Mutating an antibody against a Providencia DUF3850 protein

The antibody covers a surface of the Providencia DUF3850 domain-containing protein made mostly of strands, with neighbouring loops and the end of a helix. This surface offers nonpolar side chains, exposed backbone groups and a few acidic residues.

Target sequence: MKNSETKNIQIGFDPAAPENVDYSISSHLVRHHDLKIAPKYFNRIISGEKTAEIRRNDRDFRSGDMMTLREFRSIIQTYPNHPAARYTGRTVGCCITDVVIVNEVFPDLLRGKPELVMLSFHVIHING

Starting heavy-chain and light-chain variable domains: VH: EVTLKESGPALVKPTQTLTLTCTFSGFSASSGDFYVGWIRQPPGKALEWLANINFFHFKNYNPSLKNRLTISKDTSKNQVVLTMTNMDPVDTATYYCARIKTLFFAVWGQGTMVTVSS VL: DIQMTQSPSSLSASVGDRVTITCLASEDISSLLAWYQQKPGKAPKLLIYAASKLQSGVPSRFSGSGSGTDYTLTISSLQPEDFATYYCQQYKNYPLTFGGGTKVEIK

Predicted complex (target, then binder):
Amino acid sequence: MKNSETKNIQIGFDPAAPENVDYSISSHLVRHHDLKIAPKYFNRIISGEKTAEIRRNDRDFRSGDMMTLREFRSIIQTYPNHPAARYTGRTVGCCITDVVIVNEVFPDLLRGKPELVMLSFHVIHING
Amino acid sequence: EVTLKESGPALVKPTQTLTLTCTFSGFSASSGDFYVGWIRQPPGKALEWLANINFFHFKNYNPSLKNRLTISKDTSKNQVVLTMTNMDPVDTATYYCARIKTLFFAVWGQGTMVTVSS
Amino acid sequence: DIQMTQSPSSLSASVGDRVTITCLASEDISSLLAWYQQKPGKAPKLLIYAASKLQSGVPSRFSGSGSGTDYTLTISSLQPEDFATYYCQQYKNYPLTFGGGTKVEIK
Repeated sequence: MKNSETKNIQIGFDPAAPENVDYSISSHLVRHHDLKIAPKYFNRIISGEKTAEIRRNDRDFRSGDMMTLREFRSIIQTYPNHPAARYTGRTVGCCITDVVIVNEVFPDLLRGKPELVMLSFHVIHING
Repeated sequence: EVTLKESGPALVKPTQTLTLTCTFSGFSASSGDFYVGWIRQPPGKALEWLANINFFHFKNYNPSLKNRLTISKDTSKNQVVLTMTNMDPVDTATYYCARIKTLFFAVWGQGTMVTVSS
Repeated sequence: DIQMTQSPSSLSASVGDRVTITCLASEDISSLLAWYQQKPGKAPKLLIYAASKLQSGVPSRFSGSGSGTDYTLTISSLQPEDFATYYCQQYKNYPLTFGGGTKVEIK
């Protein structure tokens, strides 16, 4: 199953990145993840107040990976197919700086549960 | 505690290449957390952003100076290097390096004055 | 490019005065704005980020407000150490851009 939220390792240039962005340290491999984020948390990320996210480990998140967080309003459901009720068009590109597997921290609480990660990150670019 | 210090020549002749080094400390050492930018300020004038780089070498350049700027990092020395080619007297300014949070400059170095004249 | 226009370019005020500095963006910057204080011969110092969030260690007499294109830095009771030039900076889009500065002089 492949969708816009899952990306393979990219080498070199990301054409969706802003002008003059250079991914050369990871020139051997640049990994990219595409994720939804609610407006409240989007605003806290771009303000600088929020620097971490907890996610299901449904892909191989690693330090140095790029992720695009796309603002998405999941609570607006006037019609299932109303496009404006979902994505707002704002995005923020982030670099993952650390990955913690939460289940390894609390194994007795999370036995039999999906694997969770805490992703620490900082902002690389903002698109509005 | 994060601190940054700029070093480089105080005087450069027109057409020469300027090389500036930012040496930073703070132990952060959560070594993936590094994110540094360069800003300049001509005497008595406003600030102008030049370039930035993070620990993983993601880079951005001011497009008005794109072909003249190169930013790089030496992780082993906790240093960031900015190179600016074809210097001109209008490039006379104090040059700062600064730690970036989000895309604002949270902690600044003291600055180094660079004069470009014959 | 997003242009930042500061006003006034300079002002004189007495200790204890309320001082207001305005920063106008050429397009909506969604509160992605920082304020800096720069004293003569010194590097800028961050005061405010996200338009209204006070940086740690900055006195509470400094506050920021605004949204959209219009932003304001307020010093509620000017102190002698507040003599400086103040700059705004937007960080919504590259290139990152600063206002032209507002010089605050103590009478």

Numbering runs sequentially along each chain and follows no antibody convention. All structures and binding outcomes here are computed, not measured. Each candidate is compared with the baseline, the best design so far.

The first candidate changes H to Y at heavy-chain position 57, in CDR-H2, where histidine rests against target I25. With this mutation, predicted binding is essentially unaffected. The tyrosine only grazes target D22 and S24, which suggests that this position's contact with I25 matters little. The baseline stays.

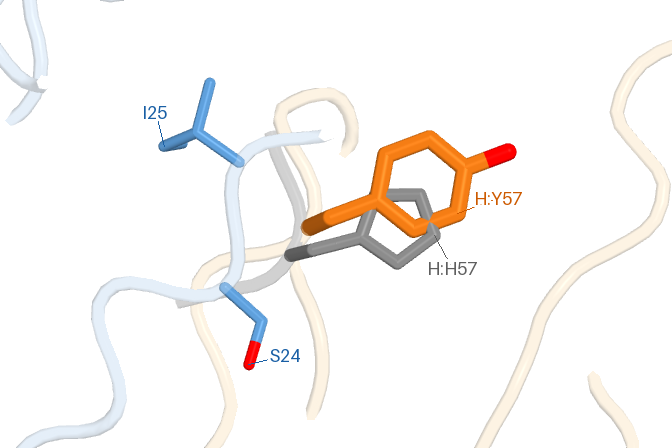
H to Y at heavy-chain position 57 is shown near target S24 and I25, with the old side chain gray, the new one orange and target residues blue. Dashes in these pictures mark polar contacts in a single prediction; the text goes by what most predictions agree on, which may be fewer bonds.

Next comes L to T at light-chain position 32, in CDR-L1, where leucine touches target I46 and I126. In modelled binding, the variant is about unchanged. Threonine keeps the contact with I46 on the helix, so a smaller side chain seems sufficient. The mutation is not carried forward.

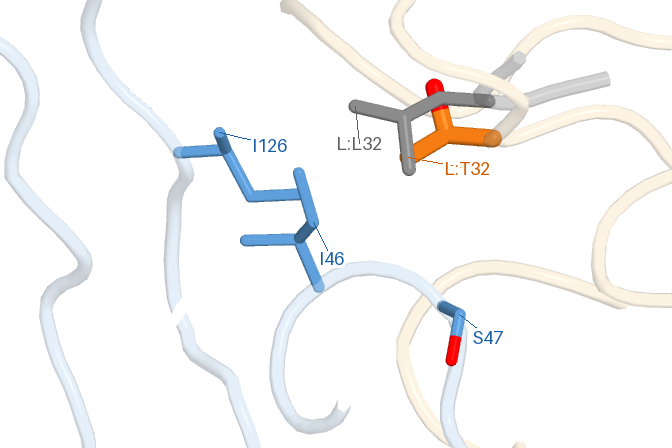
L to T at light-chain position 32 is shown with target I46, S47 and I126.

The third candidate combines G to Q at heavy-chain position 32, D to N at heavy-chain position 33 and L to W at light-chain position 32. In CDR-H1, the glycine skims target T97 and H122, and the aspartate skims H122; the leucine meets target I46 and I126. Binding is expected to fall far below the baseline's. No reliable bound arrangement emerges. Added bulk may crowd the interface, but no single mutation can be blamed, and all are dropped.

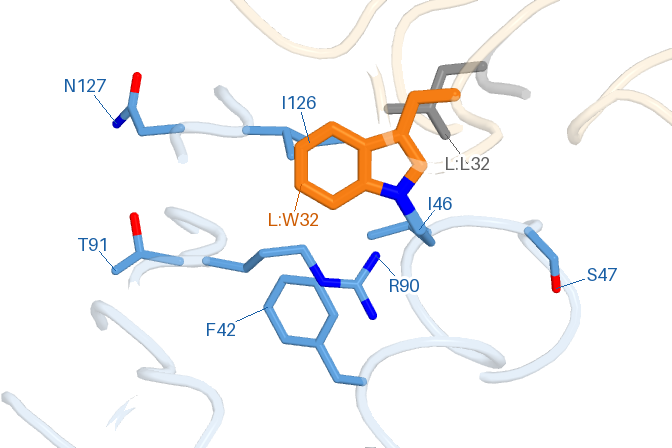
L to W at light-chain position 32 is shown among target residues including I46, S47 and I126.

The fourth candidate changes N to V at heavy-chain position 60, in CDR-H2, where asparagine lies against target V21. This yields a binder predicted to grip far more firmly than the baseline. Valine meets target Y23, and heavy-chain K66 reaches target D22. Meanwhile, heavy-chain H57 leaves target I25, and heavy-chain K59 loses its packing and backbone hydrogen bond with D22. A nonpolar, strand-favoring residue plausibly suits this target strand, though the surrounding shifts blur the cause. This becomes the baseline.

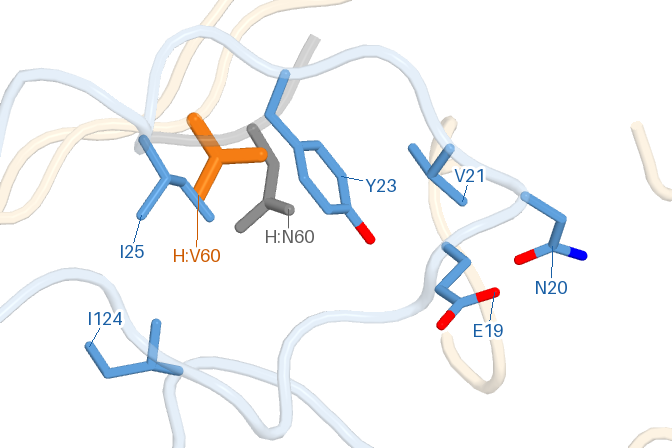
N to V at heavy-chain position 60 is shown with target residues including N20, V21 and Y23.

The fifth candidate makes H to D at heavy-chain position 57, F to Y at heavy-chain position 58 and K to L at light-chain position 92, in CDR-L3. In the baseline, the histidine brushes target H28, the phenylalanine contacts target H28, V30, M66, C95 and I124, and the lysine brushes target I126 and G128. The variant is computed to bind more strongly than the baseline.

The tyrosine sits against target Y23, I25, V30, M66 and C95 and hydrogen bonds to the backbone of G64. The aspartate only skims target D22 and S24, and the leucine target I126. A ring that keeps nonpolar contact while adding a hydroxyl is an attractive explanation, but no candidate isolates it. All three mutations enter the baseline.

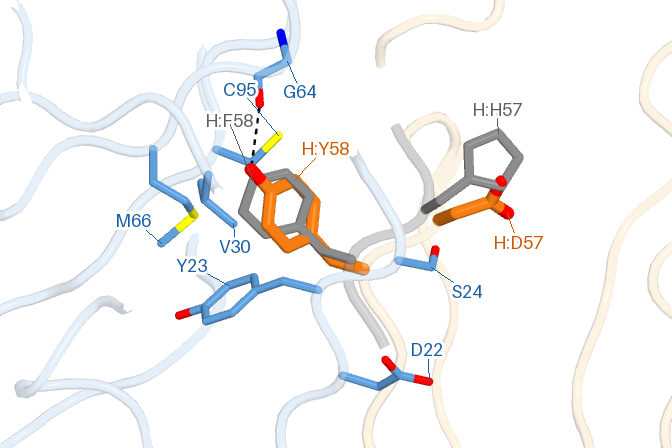
F to Y at heavy-chain position 58 and H to D at position 57 are shown with target residues including D22, Y23, G64, M66 and C95.

The sixth candidate changes Y to Q at heavy-chain position 61, in CDR-H2, whose backbone hydrogen bonds to target N20. Predicted binding moves in neither direction. Glutamine has only glancing contact with target N20 and D22, so the ring appears dispensable. The baseline keeps tyrosine.

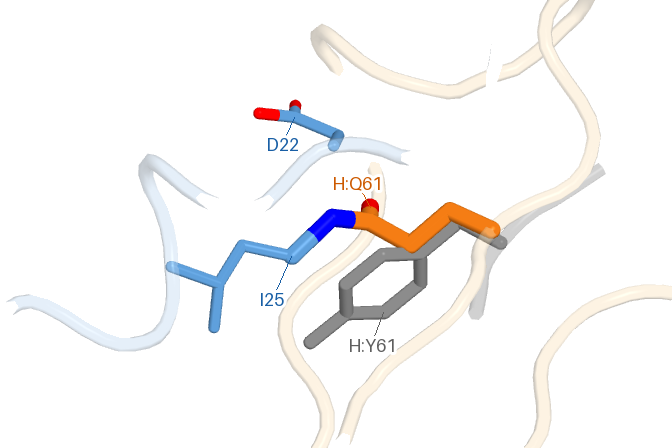
Y to Q at heavy-chain position 61 is shown with target D22 and I25.

Next is Y to T at heavy-chain position 35, in CDR-H1. Tyrosine leans on target H122 and hydrogen bonds to the backbone of V123. With this mutation, modelled binding suffers greatly. The complex cannot be placed with confidence, so the new contacts are unknown. Threonine also has a hydroxyl but is probably too short to bring it to the target strand. Tyrosine stays.

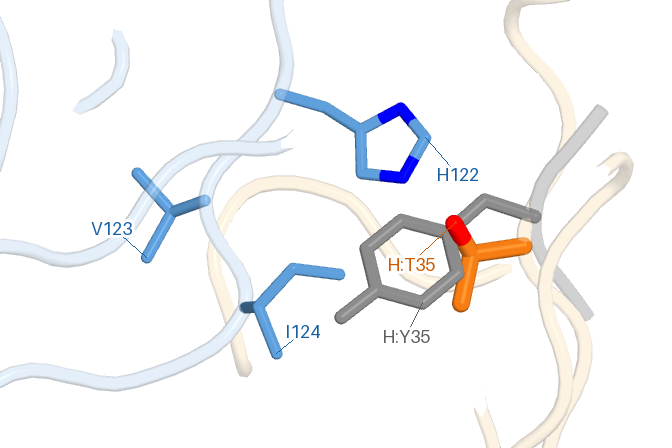
Y to T at heavy-chain position 35 is shown with target H122, V123 and I124.

The eighth candidate changes F to L at heavy-chain position 55, in CDR-H2, where phenylalanine makes no consistent target contact. In predicted binding, the variant is improved. Leucine only grazes target T97 and H122. The backbone of heavy-chain G32 gains a hydrogen bond to H122, while heavy-chain N54 loses its packing there. Direct contact explains little; removing the ring may let nearby loops settle. Leucine joins the baseline.

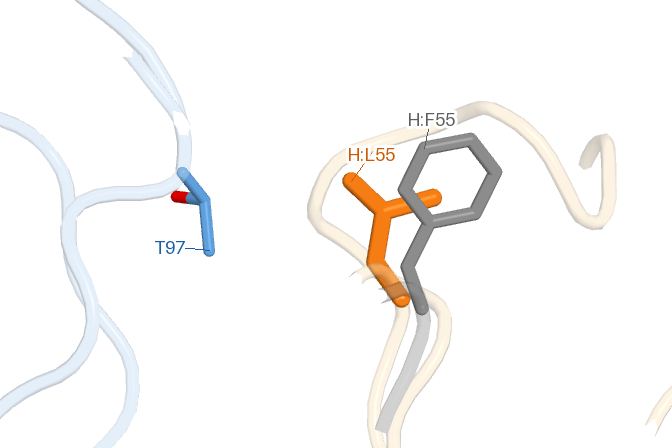
F to L at heavy-chain position 55 is shown with target T97.

The ninth candidate makes Y to W at heavy-chain position 61, replacing the tyrosine whose backbone bonds to target N20. Binding is expected to stay level with the baseline. Tryptophan lies against target D22, light-chain L32 gains contact with target S47, and heavy-chain F56 loses target T97. Since glutamine fares similarly, side-chain identity seems to matter little here. The baseline stands.

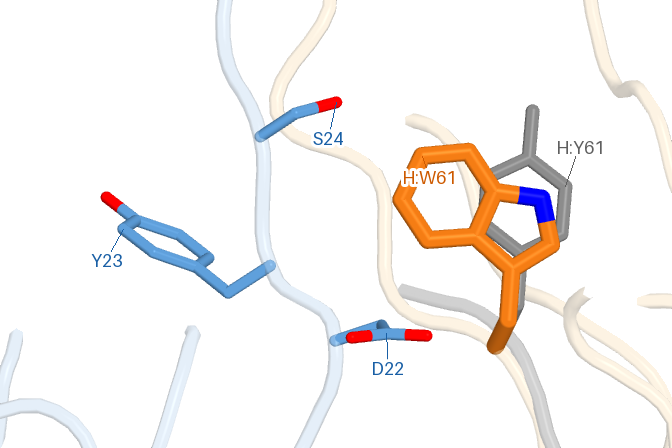
Y to W at heavy-chain position 61 is shown with target D22, Y23 and S24.

The tenth candidate changes Y to N at heavy-chain position 35, where tyrosine contacts target H122 and V123 and bonds to the latter's backbone. The resulting binder is predicted to grip far less firmly. Asparagine keeps only the H122 contact. Heavy-chain N54 regains packing with H122, but heavy-chain G32 loses its bond there and heavy-chain F56 leaves target T97. A short polar group apparently cannot replace tyrosine's ring and reach. The mutation is dropped.

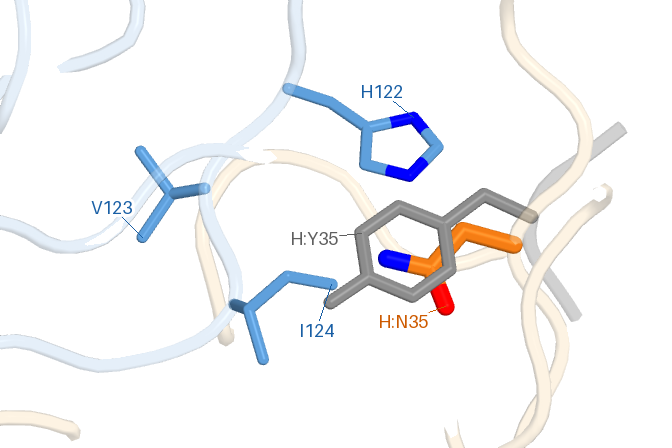
Y to N at heavy-chain position 35 is shown with target H122, V123 and I124.

Next comes L to D at heavy-chain position 55, where leucine brushes target T97 and H122. The variant is computed to bind about as strongly as the baseline. Aspartate has no lasting target contact, and a hydrogen bond to H122 passes from heavy-chain G32 to D33. That such different residues perform alike suggests the earlier gain comes from removing phenylalanine. Leucine is retained.

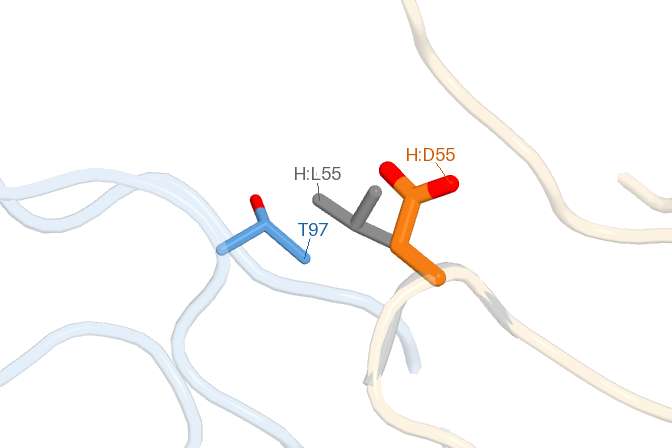
L to D at heavy-chain position 55 is shown with target T97.

The twelfth candidate changes F to S at heavy-chain position 34, in CDR-H1, where phenylalanine only skims target H122. The predicted direction of binding is downward. Serine makes no consistent target contact, heavy-chain F56 loses target T97, and heavy-chain N54 gains packing with H122. These contacts hardly explain the result; the ring may support the loop from within. Phenylalanine stays.

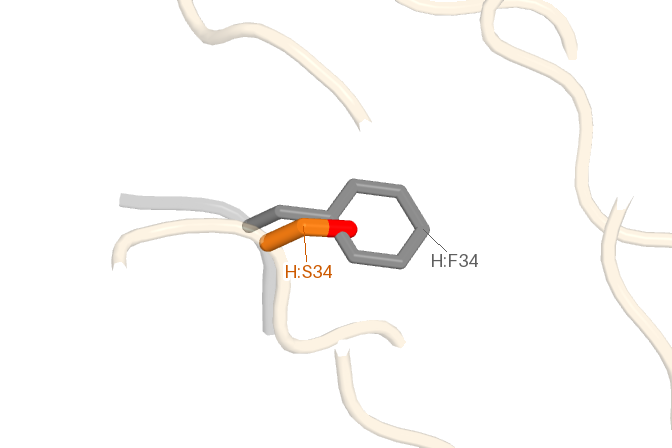
F to S at heavy-chain position 34 is shown, with no target residue close enough to draw.

The thirteenth candidate changes F to I at heavy-chain position 56, in CDR-H2, where the ring covers target S63, G64, C95 and T97. With this mutation, predicted binding is essentially unaffected. Isoleucine meets target G64, M66 and C95, while heavy-chain N54 and L55 pick up target I124 and C95, respectively. Heavy-chain Y58 leaves C95 and trades its G64 hydrogen bond for one to target D14, and heavy-chain G32 loses its bond to target H122. Gains and losses seem to cancel, and the baseline stands.

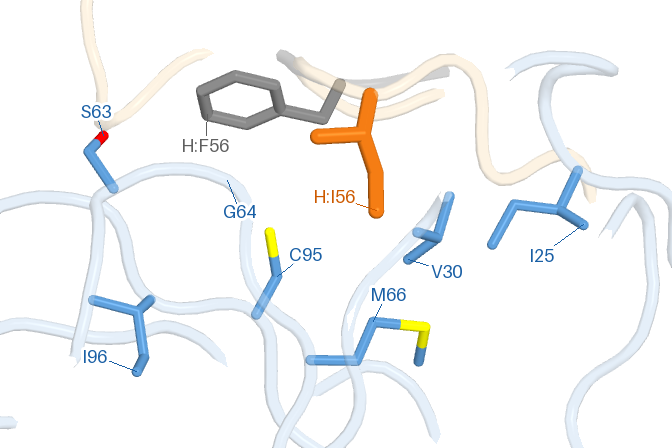
F to I at heavy-chain position 56 is shown with target residues including S63, G64, M66 and C95.

The fourteenth candidate makes Y to H at heavy-chain position 35, replacing the tyrosine that spans target H122 and V123. Binding is expected to decrease relative to the baseline. Histidine touches H122 but lacks the bond to the V123 backbone. Elsewhere, contacts form with target I124 and I126, while others with G48 and S47 disappear. The loss is milder than with threonine or asparagine, perhaps because a ring partly fills tyrosine's place. Tyrosine is kept.

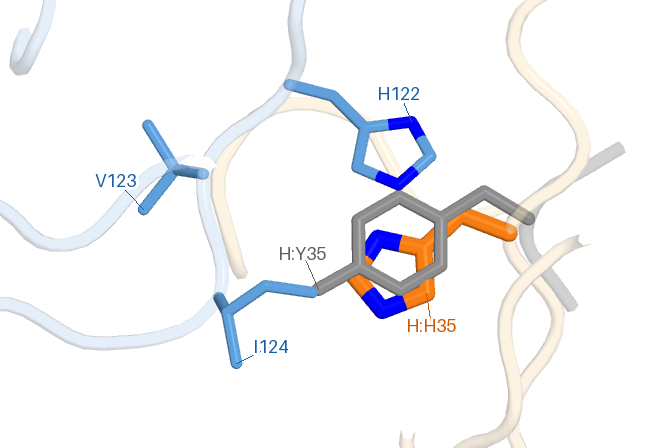
Y to H at heavy-chain position 35 is shown with target H122, V123 and I124.

The best design overall is the eighth candidate, predicted to bind far better than the start, with a confidently modelled interface. Its heavy-chain mutations are F to L at position 55, H to D at 57, F to Y at 58 and N to V at 60, alongside K to L at light-chain position 92.

Final sequence: VH: EVTLKESGPALVKPTQTLTLTCTFSGFSASSGDFYVGWIRQPPGKALEWLANINLFDYKVYNPSLKNRLTISKDTSKNQVVLTMTNMDPVDTATYYCARIKTLFFAVWGQGTMVTVSS VL: DIQMTQSPSSLSASVGDRVTITCLASEDISSLLAWYQQKPGKAPKLLIYAASKLQSGVPSRFSGSGSGTDYTLTISSLQPEDFATYYCQQYLNYPLTFGGGTKVEIK

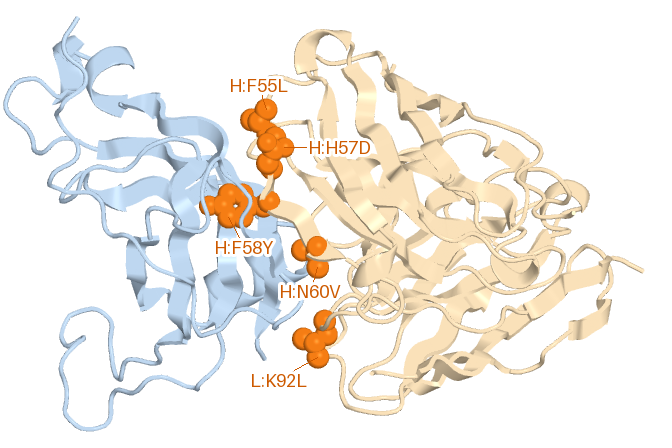
The final complex is shown with the target pale blue, the binder pale orange and side chains that differ from the start as orange spheres.

For this target, the predictions favor tyrosine at heavy-chain position 35, reaching target H122 and the V123 backbone, and a compact nonpolar valine at heavy-chain position 60, beside target N20 and V21. The patch around target M66 and C95 accepts phenylalanine or isoleucine at heavy-chain position 56 and an aromatic ring at 58, where tyrosine is supported only in combination. Heavy-chain T102 and L103 against target V123, light-chain Y94 along target I124, and the salt bridge from light-chain K53 to target E49 also carry the modelled interface, though none is varied.

Heavy-chain positions 57 and 61 appear tolerant. The predictions disfavor shorter side chains at heavy-chain position 35, serine in place of the ring at 34, phenylalanine at 55, and the combined mutations that enlarge position 32 of both chains.